The target was a Knr4/Smi1-like domain-containing protein from Shewanella.

Target sequence: MDMVNEMIAQMSSYWSTPKVAIHRGAEIPFKLRCSFFDGVEEYRLSGITANLPLEAKEFYLATDGATLFKDDKYGQWGLKIYCLDEIADATNRYQSERISDALEGDLIIGEFVGDSDYLLLRCNLKSADFGSVVIVSAIDSRIDWDVVAADLGIFLRKFNSFQGDKYWEIT

Starting nanobody, numbered sequentially along the chain: QVQLQESGGGLVQPGGSLRLSCAASGFLISYNLMRWYRQAPGEEREFVAFIKGLGGKTNYADSVKGRFTISRDNGKNTLYLQMNSLKPEDTAVYFCVASQGAGKDSWGQGTQVTVSS

Predicted complex (target, then binder):
């Protein structure tokens, strides 16, 4: 089983109902839950980009988007990974909003609730960063954005191991 | 329902100080990106300062760096902006802003700051 499917299975098993989470050594004041959906048919993947990284293909074949670590109390925490049909519009909005930051091959696959950051996947085969996962900061220029994982599988593993904490922001 | 209420604005002479408050309800400010923006008449809204959720990283617009301090009291669920060495160009309506997701923010109604020359 690849890392993407392994992580989806683990999160589906444990986080299917709201659970207590520990962030930075302390219990947070709300419970967190993950939700998943049916996967897409393979031929739909070509409608996004010709250069979709393997781990992203594995993700969408397993689940058409996800809600990861959503809080059960205020709706202020969590990561929404977009379904396939949302990606084009989200990427177009990002490109128009962030003209000076956007690069060829940027694909917006999700958004964080509490800080308006995006989850960005690098989809440019000509770039050494192909397949990497980047946080689009709502408040910083691209030079200061965090590259948080070499691929989506690694991102899911780290994000799960930190129980939905933004591990790239921990000092 | 998220609500943000600014207070502490007023008329102040150049070189003076004010402390703005933003009382928040319906969410915990310690887990959200919180910002101050300002808007002078006929101008676009301008970023002033932010404080990130956990960890509390702060930053400021260049025009206010060294004069303004963003802070919060998590127990009171209240955001602050300490404004020192005020200048006439700081005259604006000041808004407290809470992030609620990409492209979606909650804004307070604002509080007027007037720095008389």
């Amino acid at each position: 089983m690849d890392m993407v499917n392994e992580m989806i299975a683990q999160m589906s098993s444990y986080w299917s109902t709201p659970k207590v989470a520990i962030h930075r050594g302390a219990e947070i004041p709300f419970k967190l839950r993950c939700s998943f959906f049916d996967g897409v048919e393979e031929y739909r993947l070509s409608g996004i980009t010709a250069n979709l990284p393997l781990e992203a293909k594995e993700f969408y074949l397993a689940t058409d988007g996800a809600t990861l670590f959503k809080d059960d109390k205020y709706g202020q925490w969590g990561l929404k990974i977009y379904c396939l049909d949302e990606i084009a519009d989200a990427t177009n909005r990002y490109q128009s909003e962030r003209i000076s930051d956007a690069l060829e091959g940027d694909l917006i696959i999700g958004e964080f609730v509490g800080d308006s950051d995006y989850l960005l996947l690098r989809c440019n085969l000509k770039s050494a960063d192909f397949g990497s996962v980047v946080i689009v900061s709502a408040i910083d220029s691209r030079i200061d954005w965090d590259v948080v994982a070499a691929d989506l599988g690694i991102f899911l593993r780290k994000f799960n191991s930190f129980q939905g904490d933004k591990y790239w922001e921990i000092t | 329902q998220v609500q943000l209420q600014e207070s502490g604005g007023g008329l102040v002479q150049p070189g003076g100080s004010l402390r703005l408050s933003c009382a928040a309800s319906g969410f915990l400010i310690s887990y959200n990106l919180m910002r101050w923006y300002r808007q002078a008449p006929g101008e676009e809204r301008e970023f002033v300062a932010f404080i990130k959720g956990l960890g509390g990283k702060t930053n400021y617009a260049d025009s206010v760096k060294g004069r303004f301090t963003i802070s919060r009291d998590n127990g009171k669920n209240t955001l602050y902006l300490q404004m020192n060495s005020l200048k006439p160009e700081d005259t604006a309506v000041y808004f407290c802003v809470a992030s609620q997701g990409a492209g979606k923010d909650s804004w307070g109604q604002g509080t007027q700051v007037t720095v008389s020359s």

All complexes described here were computer models, and the binding outcomes drawn from them were predictions, not measurements.

The variant F27P/F50L/S99A ranked lower than the starting design, which remained the reference. In CDR1, Pro27 lay closer to target Tyr74 and Gln76, while Leu50 in CDR2 and Ala99 in CDR3 kept their contacts with target Ile139 and Asp115, respectively. However, binder Leu28 lost target Tyr74 and binder Asn32 lost target Gly114, suggesting that CDR1 had been unsettled.

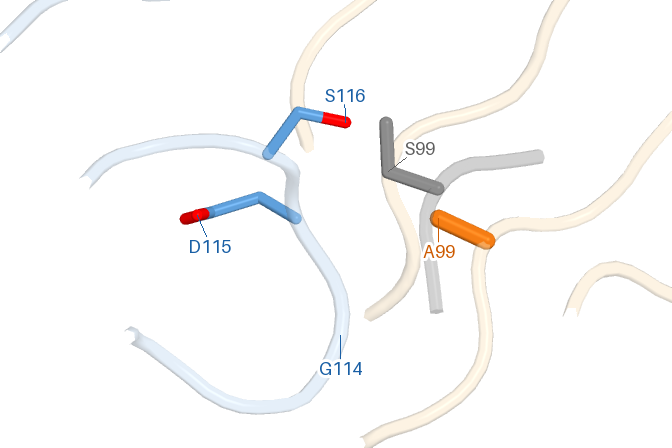
S99A beside target Gly114, Asp115 and Ser116, with the old side chain gray, the new one orange and target residues blue. The close-ups each come from a single predicted structure, whose polar contacts are dashed; the text follows the consensus of the predictions, so the two can differ.

Y31I/N32L/L54W/S99F was predicted to weaken binding greatly. It removed the Tyr31 ring that had rested against target Pro29, Phe30 and Trp77, and the Asn32 amide that had hydrogen-bonded to target Gln76. It also added bulk near target Arg24 and Asp115. The binder could not be placed reliably, so the cause remained uncertain.

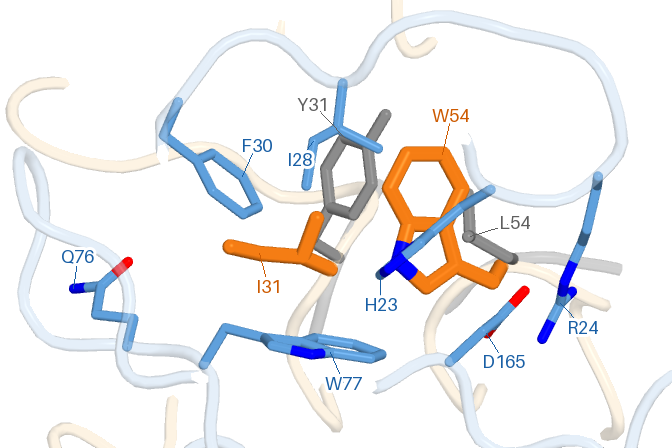
Y31I and L54W with target Arg24, Phe30, Gln76 and Trp77.

L54I left the ranking essentially unchanged. In CDR2, isoleucine kept leucine's contact with target Arg24 and also reached Trp77, while binder Lys104 gained a salt bridge to target Glu111. These added contacts brought no evident benefit.

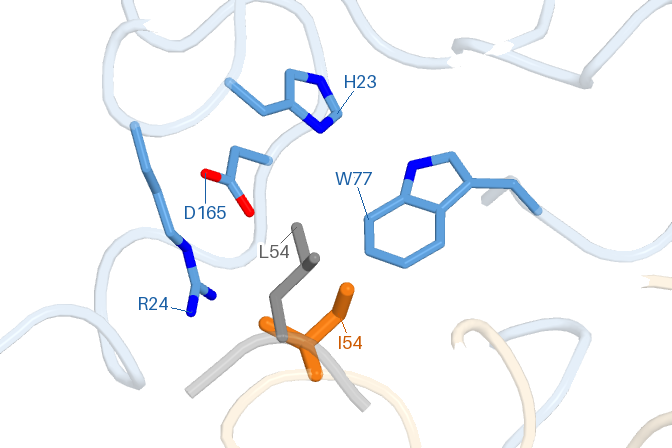
L54I near target Arg24 and Trp77.

With F27W/N32Q/K57S, the modelled interaction got weaker. Binder Trp27 settled against target Tyr74 and Gln76, but Gln32, one methylene longer than asparagine, lost the hydrogen bond to Gln76. Ser57 gave up a marginal contact with target Asp140, and binder Lys52 lost its salt bridge to target Glu169. The polar losses probably outweighed the added aromatic contact.

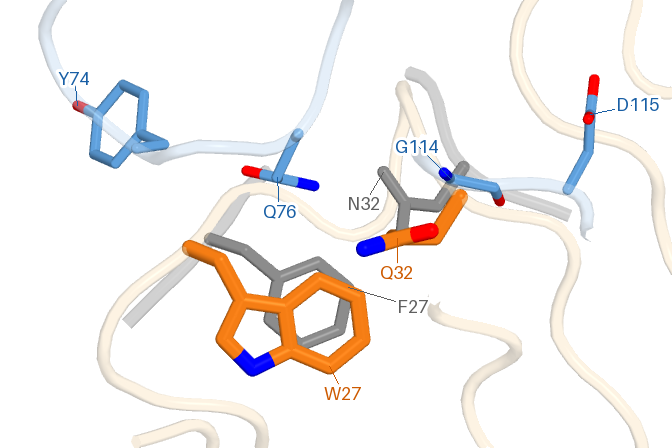
N32Q and F27W with target Tyr74, Gln76 and Gly114.

L54F ranked about level with the reference. Phenylalanine leaned on target Arg24 as leucine had, suggesting that this position accepted different hydrophobic shapes without rewarding a ring.

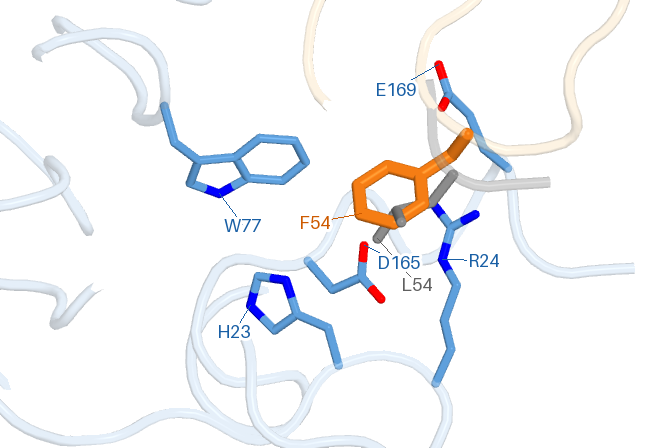
L54F among target Arg24, Trp77 and Glu169.

F50I/K52R/L54T also made little predicted difference. Binder Ile50 stayed against target Ile139. Arg52 kept lysine's salt bridge to target Glu169 and added bridges to Asp115 and Asp117, while Thr54 exchanged target Arg24 for Trp77 and a hydrogen bond to Glu169. These gains may have been offset by repulsion between Arg52 and target Lys166, and by contacts lost at binder Asn32 and Ser99.

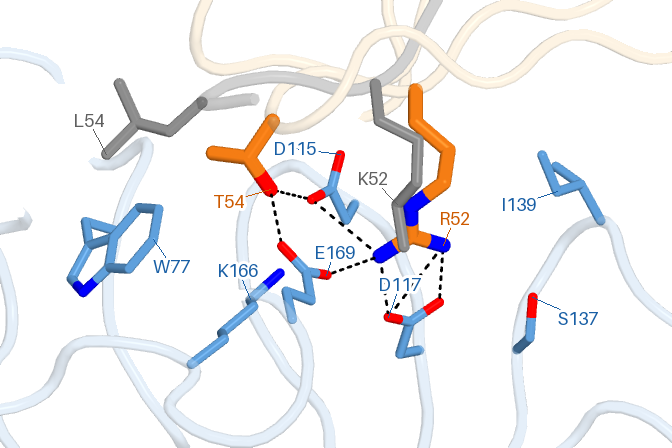
K52R and L54T with target Trp77, Asp115, Asp117, Lys166 and Glu169.

G26S/L28R/L33R/S99K produced a large predicted loss. Binder Leu28 had lain against target Pro29 and Tyr74, and binder Leu33 against target Asp115 and Ile139. Long, charged side chains may have been costly to bury there, despite the nearby aspartate, but no dependable model of the complex emerged to show this.

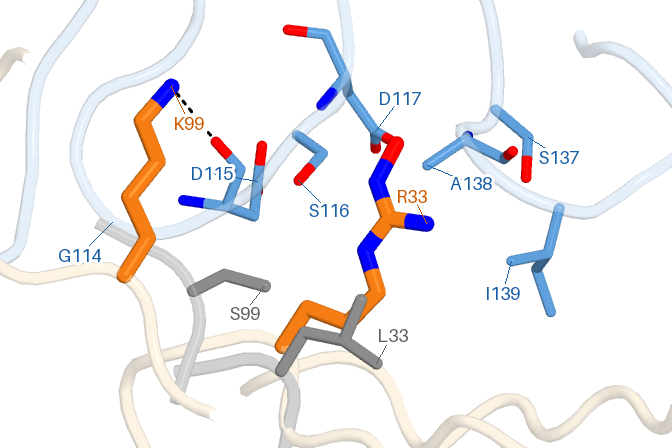
L33R and S99K near target Gly114, Asp115, Asp117 and Ile139.

Y31N/L54F/S99D/D105T ranked far lower. The smaller Asn31 kept target Phe30 and Trp77 but lost Pro29, and binder Leu28 and Asn32 both lost their hydrogen bonds to target Gln76. Asp99 gained a hydrogen bond to target Ser116 but brought a negative charge beside Asp115, while Thr105 made no lasting contact. Because L54F alone had been neutral, the other substitutions were the likelier causes.

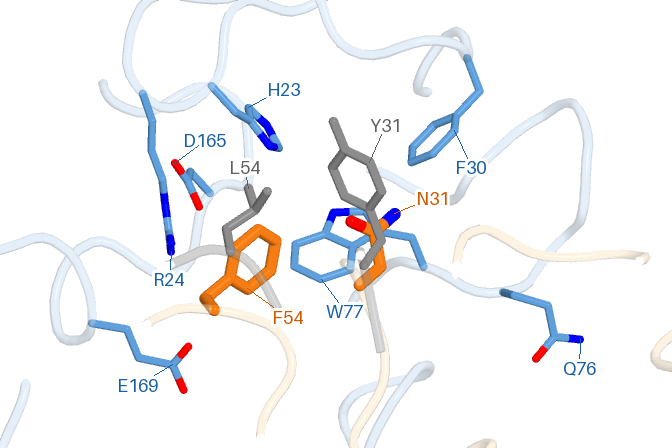
Y31N and L54F with target Arg24, Phe30, Gln76 and Trp77.

G26K/L28I/Q100R was predicted to strengthen binding and became the reference. Lys26 supplied a side chain to lie against target Tyr74, which glycine had only grazed. Ile28 retained leucine's contacts and added target Phe30. In CDR3, where glutamine had merely brushed target Val113, Arg100 hydrogen-bonded to the backbone of target Tyr74. Binder Asn32 also gained a bond to the backbone of target Gln76. Together the substitutions appeared to improve the fit around the target's Tyr74 loop, although none could be credited separately.

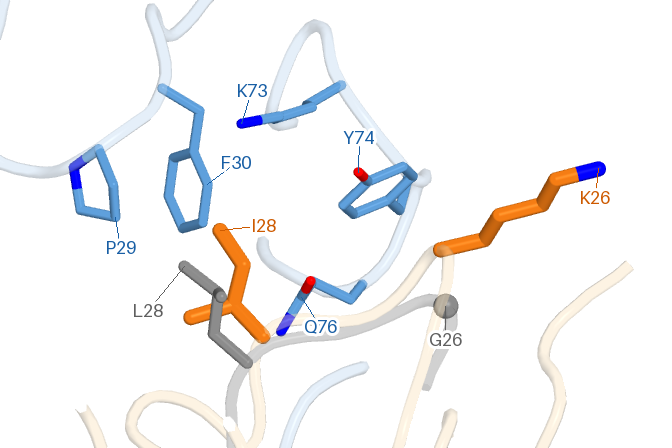
L28I and G26K beside target Pro29, Phe30, Tyr74 and Gln76.

I28L/L33K/L54V/G55S was far inferior to this new reference by the score. Restoring Leu28 gave up target Phe30, binder Lys26 lost target Tyr74, and binder Gly101 lost its backbone hydrogen bond to target Val113. Lys33 formed a salt bridge with target Asp117, and Val54 and Ser55 both reached target Glu169, but these additions did not compensate. The cost of stripping water from a charge at position 33 may have contributed.

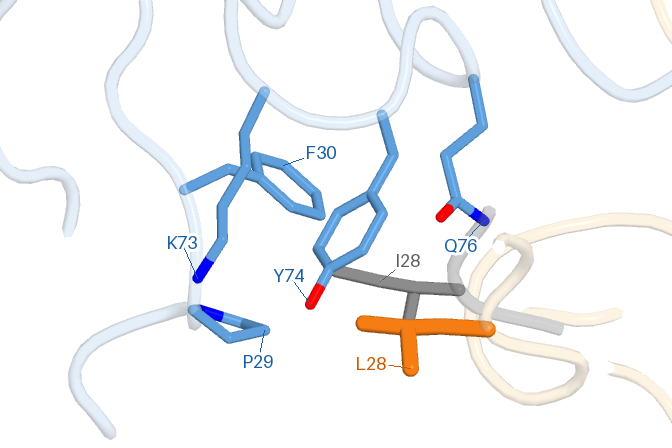
I28L with target Pro29, Phe30 and Tyr74.

A102P gave a predicted gain and was carried forward. In the reference, alanine at this CDR3 position had touched target Tyr118, whereas proline also met Glu111 and Ser116. As the only substitution, it accounted for the improvement. Its ring probably filled the site better, and may have steadied the backbone next to binder Gly101.

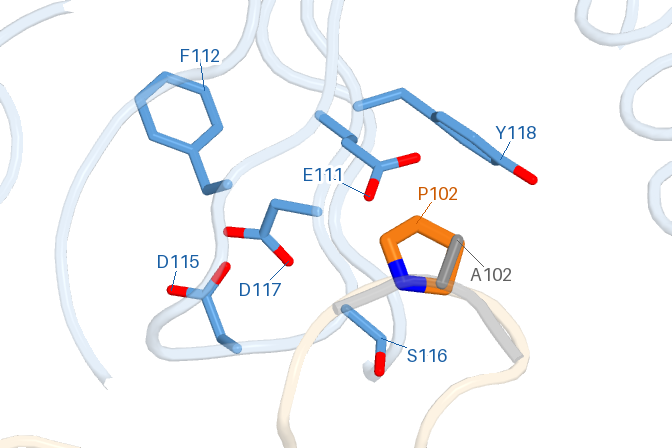
A102P among target Glu111, Ser116 and Tyr118.

K57R ranked about the same as the reference containing Pro102. Binder Lys57 by now formed a salt bridge with target Asp140, and arginine reproduced it, so either positive side chain appeared to serve.

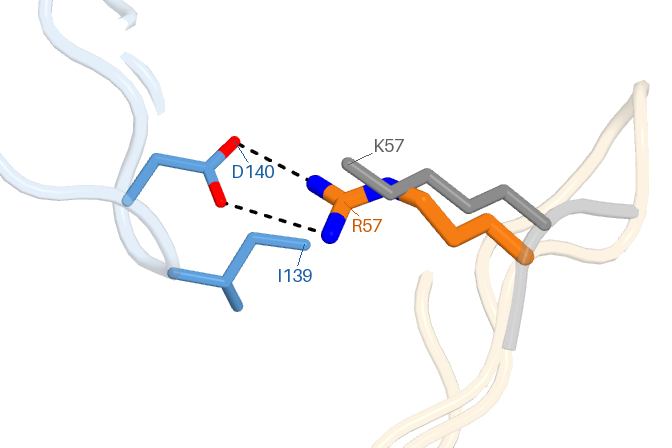
K57R beside target Ile139 and Asp140.

With K26Y/N32H/K52L/K57N, the modelled interaction became much weaker. The variant replaced Asn32, which had hydrogen-bonded to target Gln76 and Gly114, and removed the positive charges paired with target Glu169 and Asp140. Losing these polar anchors was a plausible explanation, but the binder's placement was too uncertain to reveal what the new residues did.

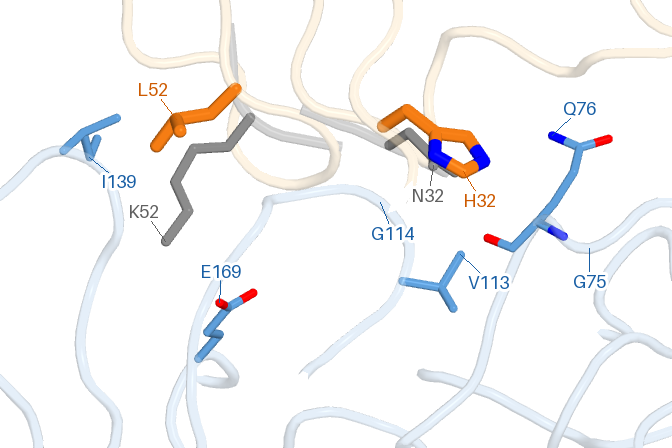
N32H and K52L with target Gln76, Gly114, Ile139 and Glu169.

I28F/R35D/R100F/G101K was predicted to weaken binding sharply. Phe28 preserved isoleucine's contacts, and binder position 35 had no stable partner before or after its charge reversal. Phe100 traded the hydrogen bond to target Tyr74 for a backbone bond to Gly114. Lys101 lost glycine's backbone bonds to target Val113 and Ser116, perhaps because a side chain prevented so close an approach. Binder Asn32 also lost its bonds to the target backbone, so the disruption spanned both CDR1 and CDR3.

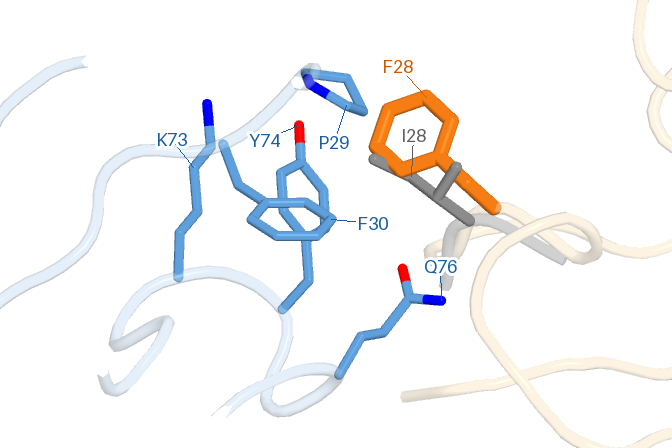
I28F near target Pro29, Phe30, Tyr74 and Gln76.

G53S/K57R/S99A/D105Q ranked higher and became the reference. Where glycine had made no lasting contact, Ser53 hydrogen-bonded to target Asp115 through both backbone and hydroxyl. That aspartate also gained a backbone hydrogen bond from binder Leu33 and a salt bridge from binder Lys52. Arg57 kept the bridge to target Asp140 and added contact with Ile139, while Ala99 and Gln105 engaged the target little or not at all. Since K57R alone had been neutral, the network around Asp115 was the likeliest source of the gain, although G53S was never tested by itself.

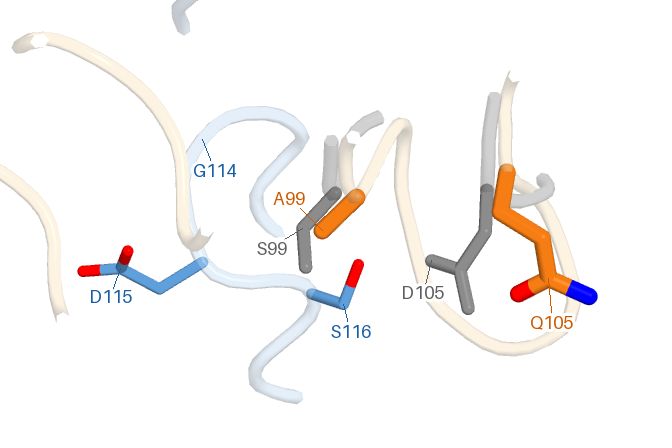
S99A and D105Q with target Gly114, Asp115 and Ser116.

The best design overall carried G26K/L28I/G53S/K57R/S99A/Q100R/A102P/D105Q. It ranked far higher than the starting nanobody, and its interface was modelled with confidence.

Final sequence: QVQLQESGGGLVQPGGSLRLSCAASKFIISYNLMRWYRQAPGEEREFVAFIKSLGGRTNYADSVKGRFTISRDNGKNTLYLQMNSLKPEDTAVYFCVAARGPGKQSWGQGTQVTVSS

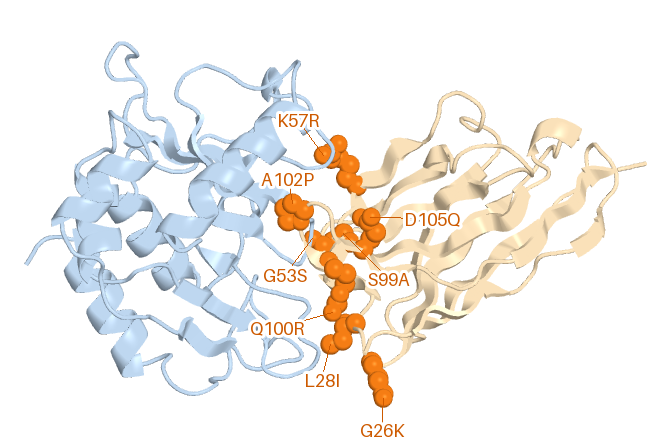
The whole final complex, with the target pale blue, the binder pale orange and side chains that differ from the start as orange spheres.

The predictions favored a binder that combined hydrophobic contact with close hydrogen bonding to the target's loops. In CDR1, this meant branched Ile28 and aromatic Tyr31 over target Pro29 and Phe30, Lys26 against target Tyr74, the short amide of Asn32 between target Gln76 and Gly114, and nonpolar Leu33 by target Asp115 and Ile139. In CDR2, it meant a small hydrogen-bond donor at 53 facing target Asp115, with positive side chains at 52 and 57 for target Asp115, Glu169 and Asp140. Position 54 tolerated several shapes. In CDR3, it meant glycine at 101 for backbone pairing and proline at 102 against target Glu111, Ser116 and Tyr118.

The predictions disfavored variants that replaced binder Tyr31, Asn32 or Gly101, put a positive charge at 33, or placed a bulky or charged residue at 99, although each of these warnings came from combined substitutions. New salt bridges or larger aromatic rings were not enough in themselves, and the favored designs added contacts while preserving the hydrogen bonds to target Gln76, Val113 and Gly114.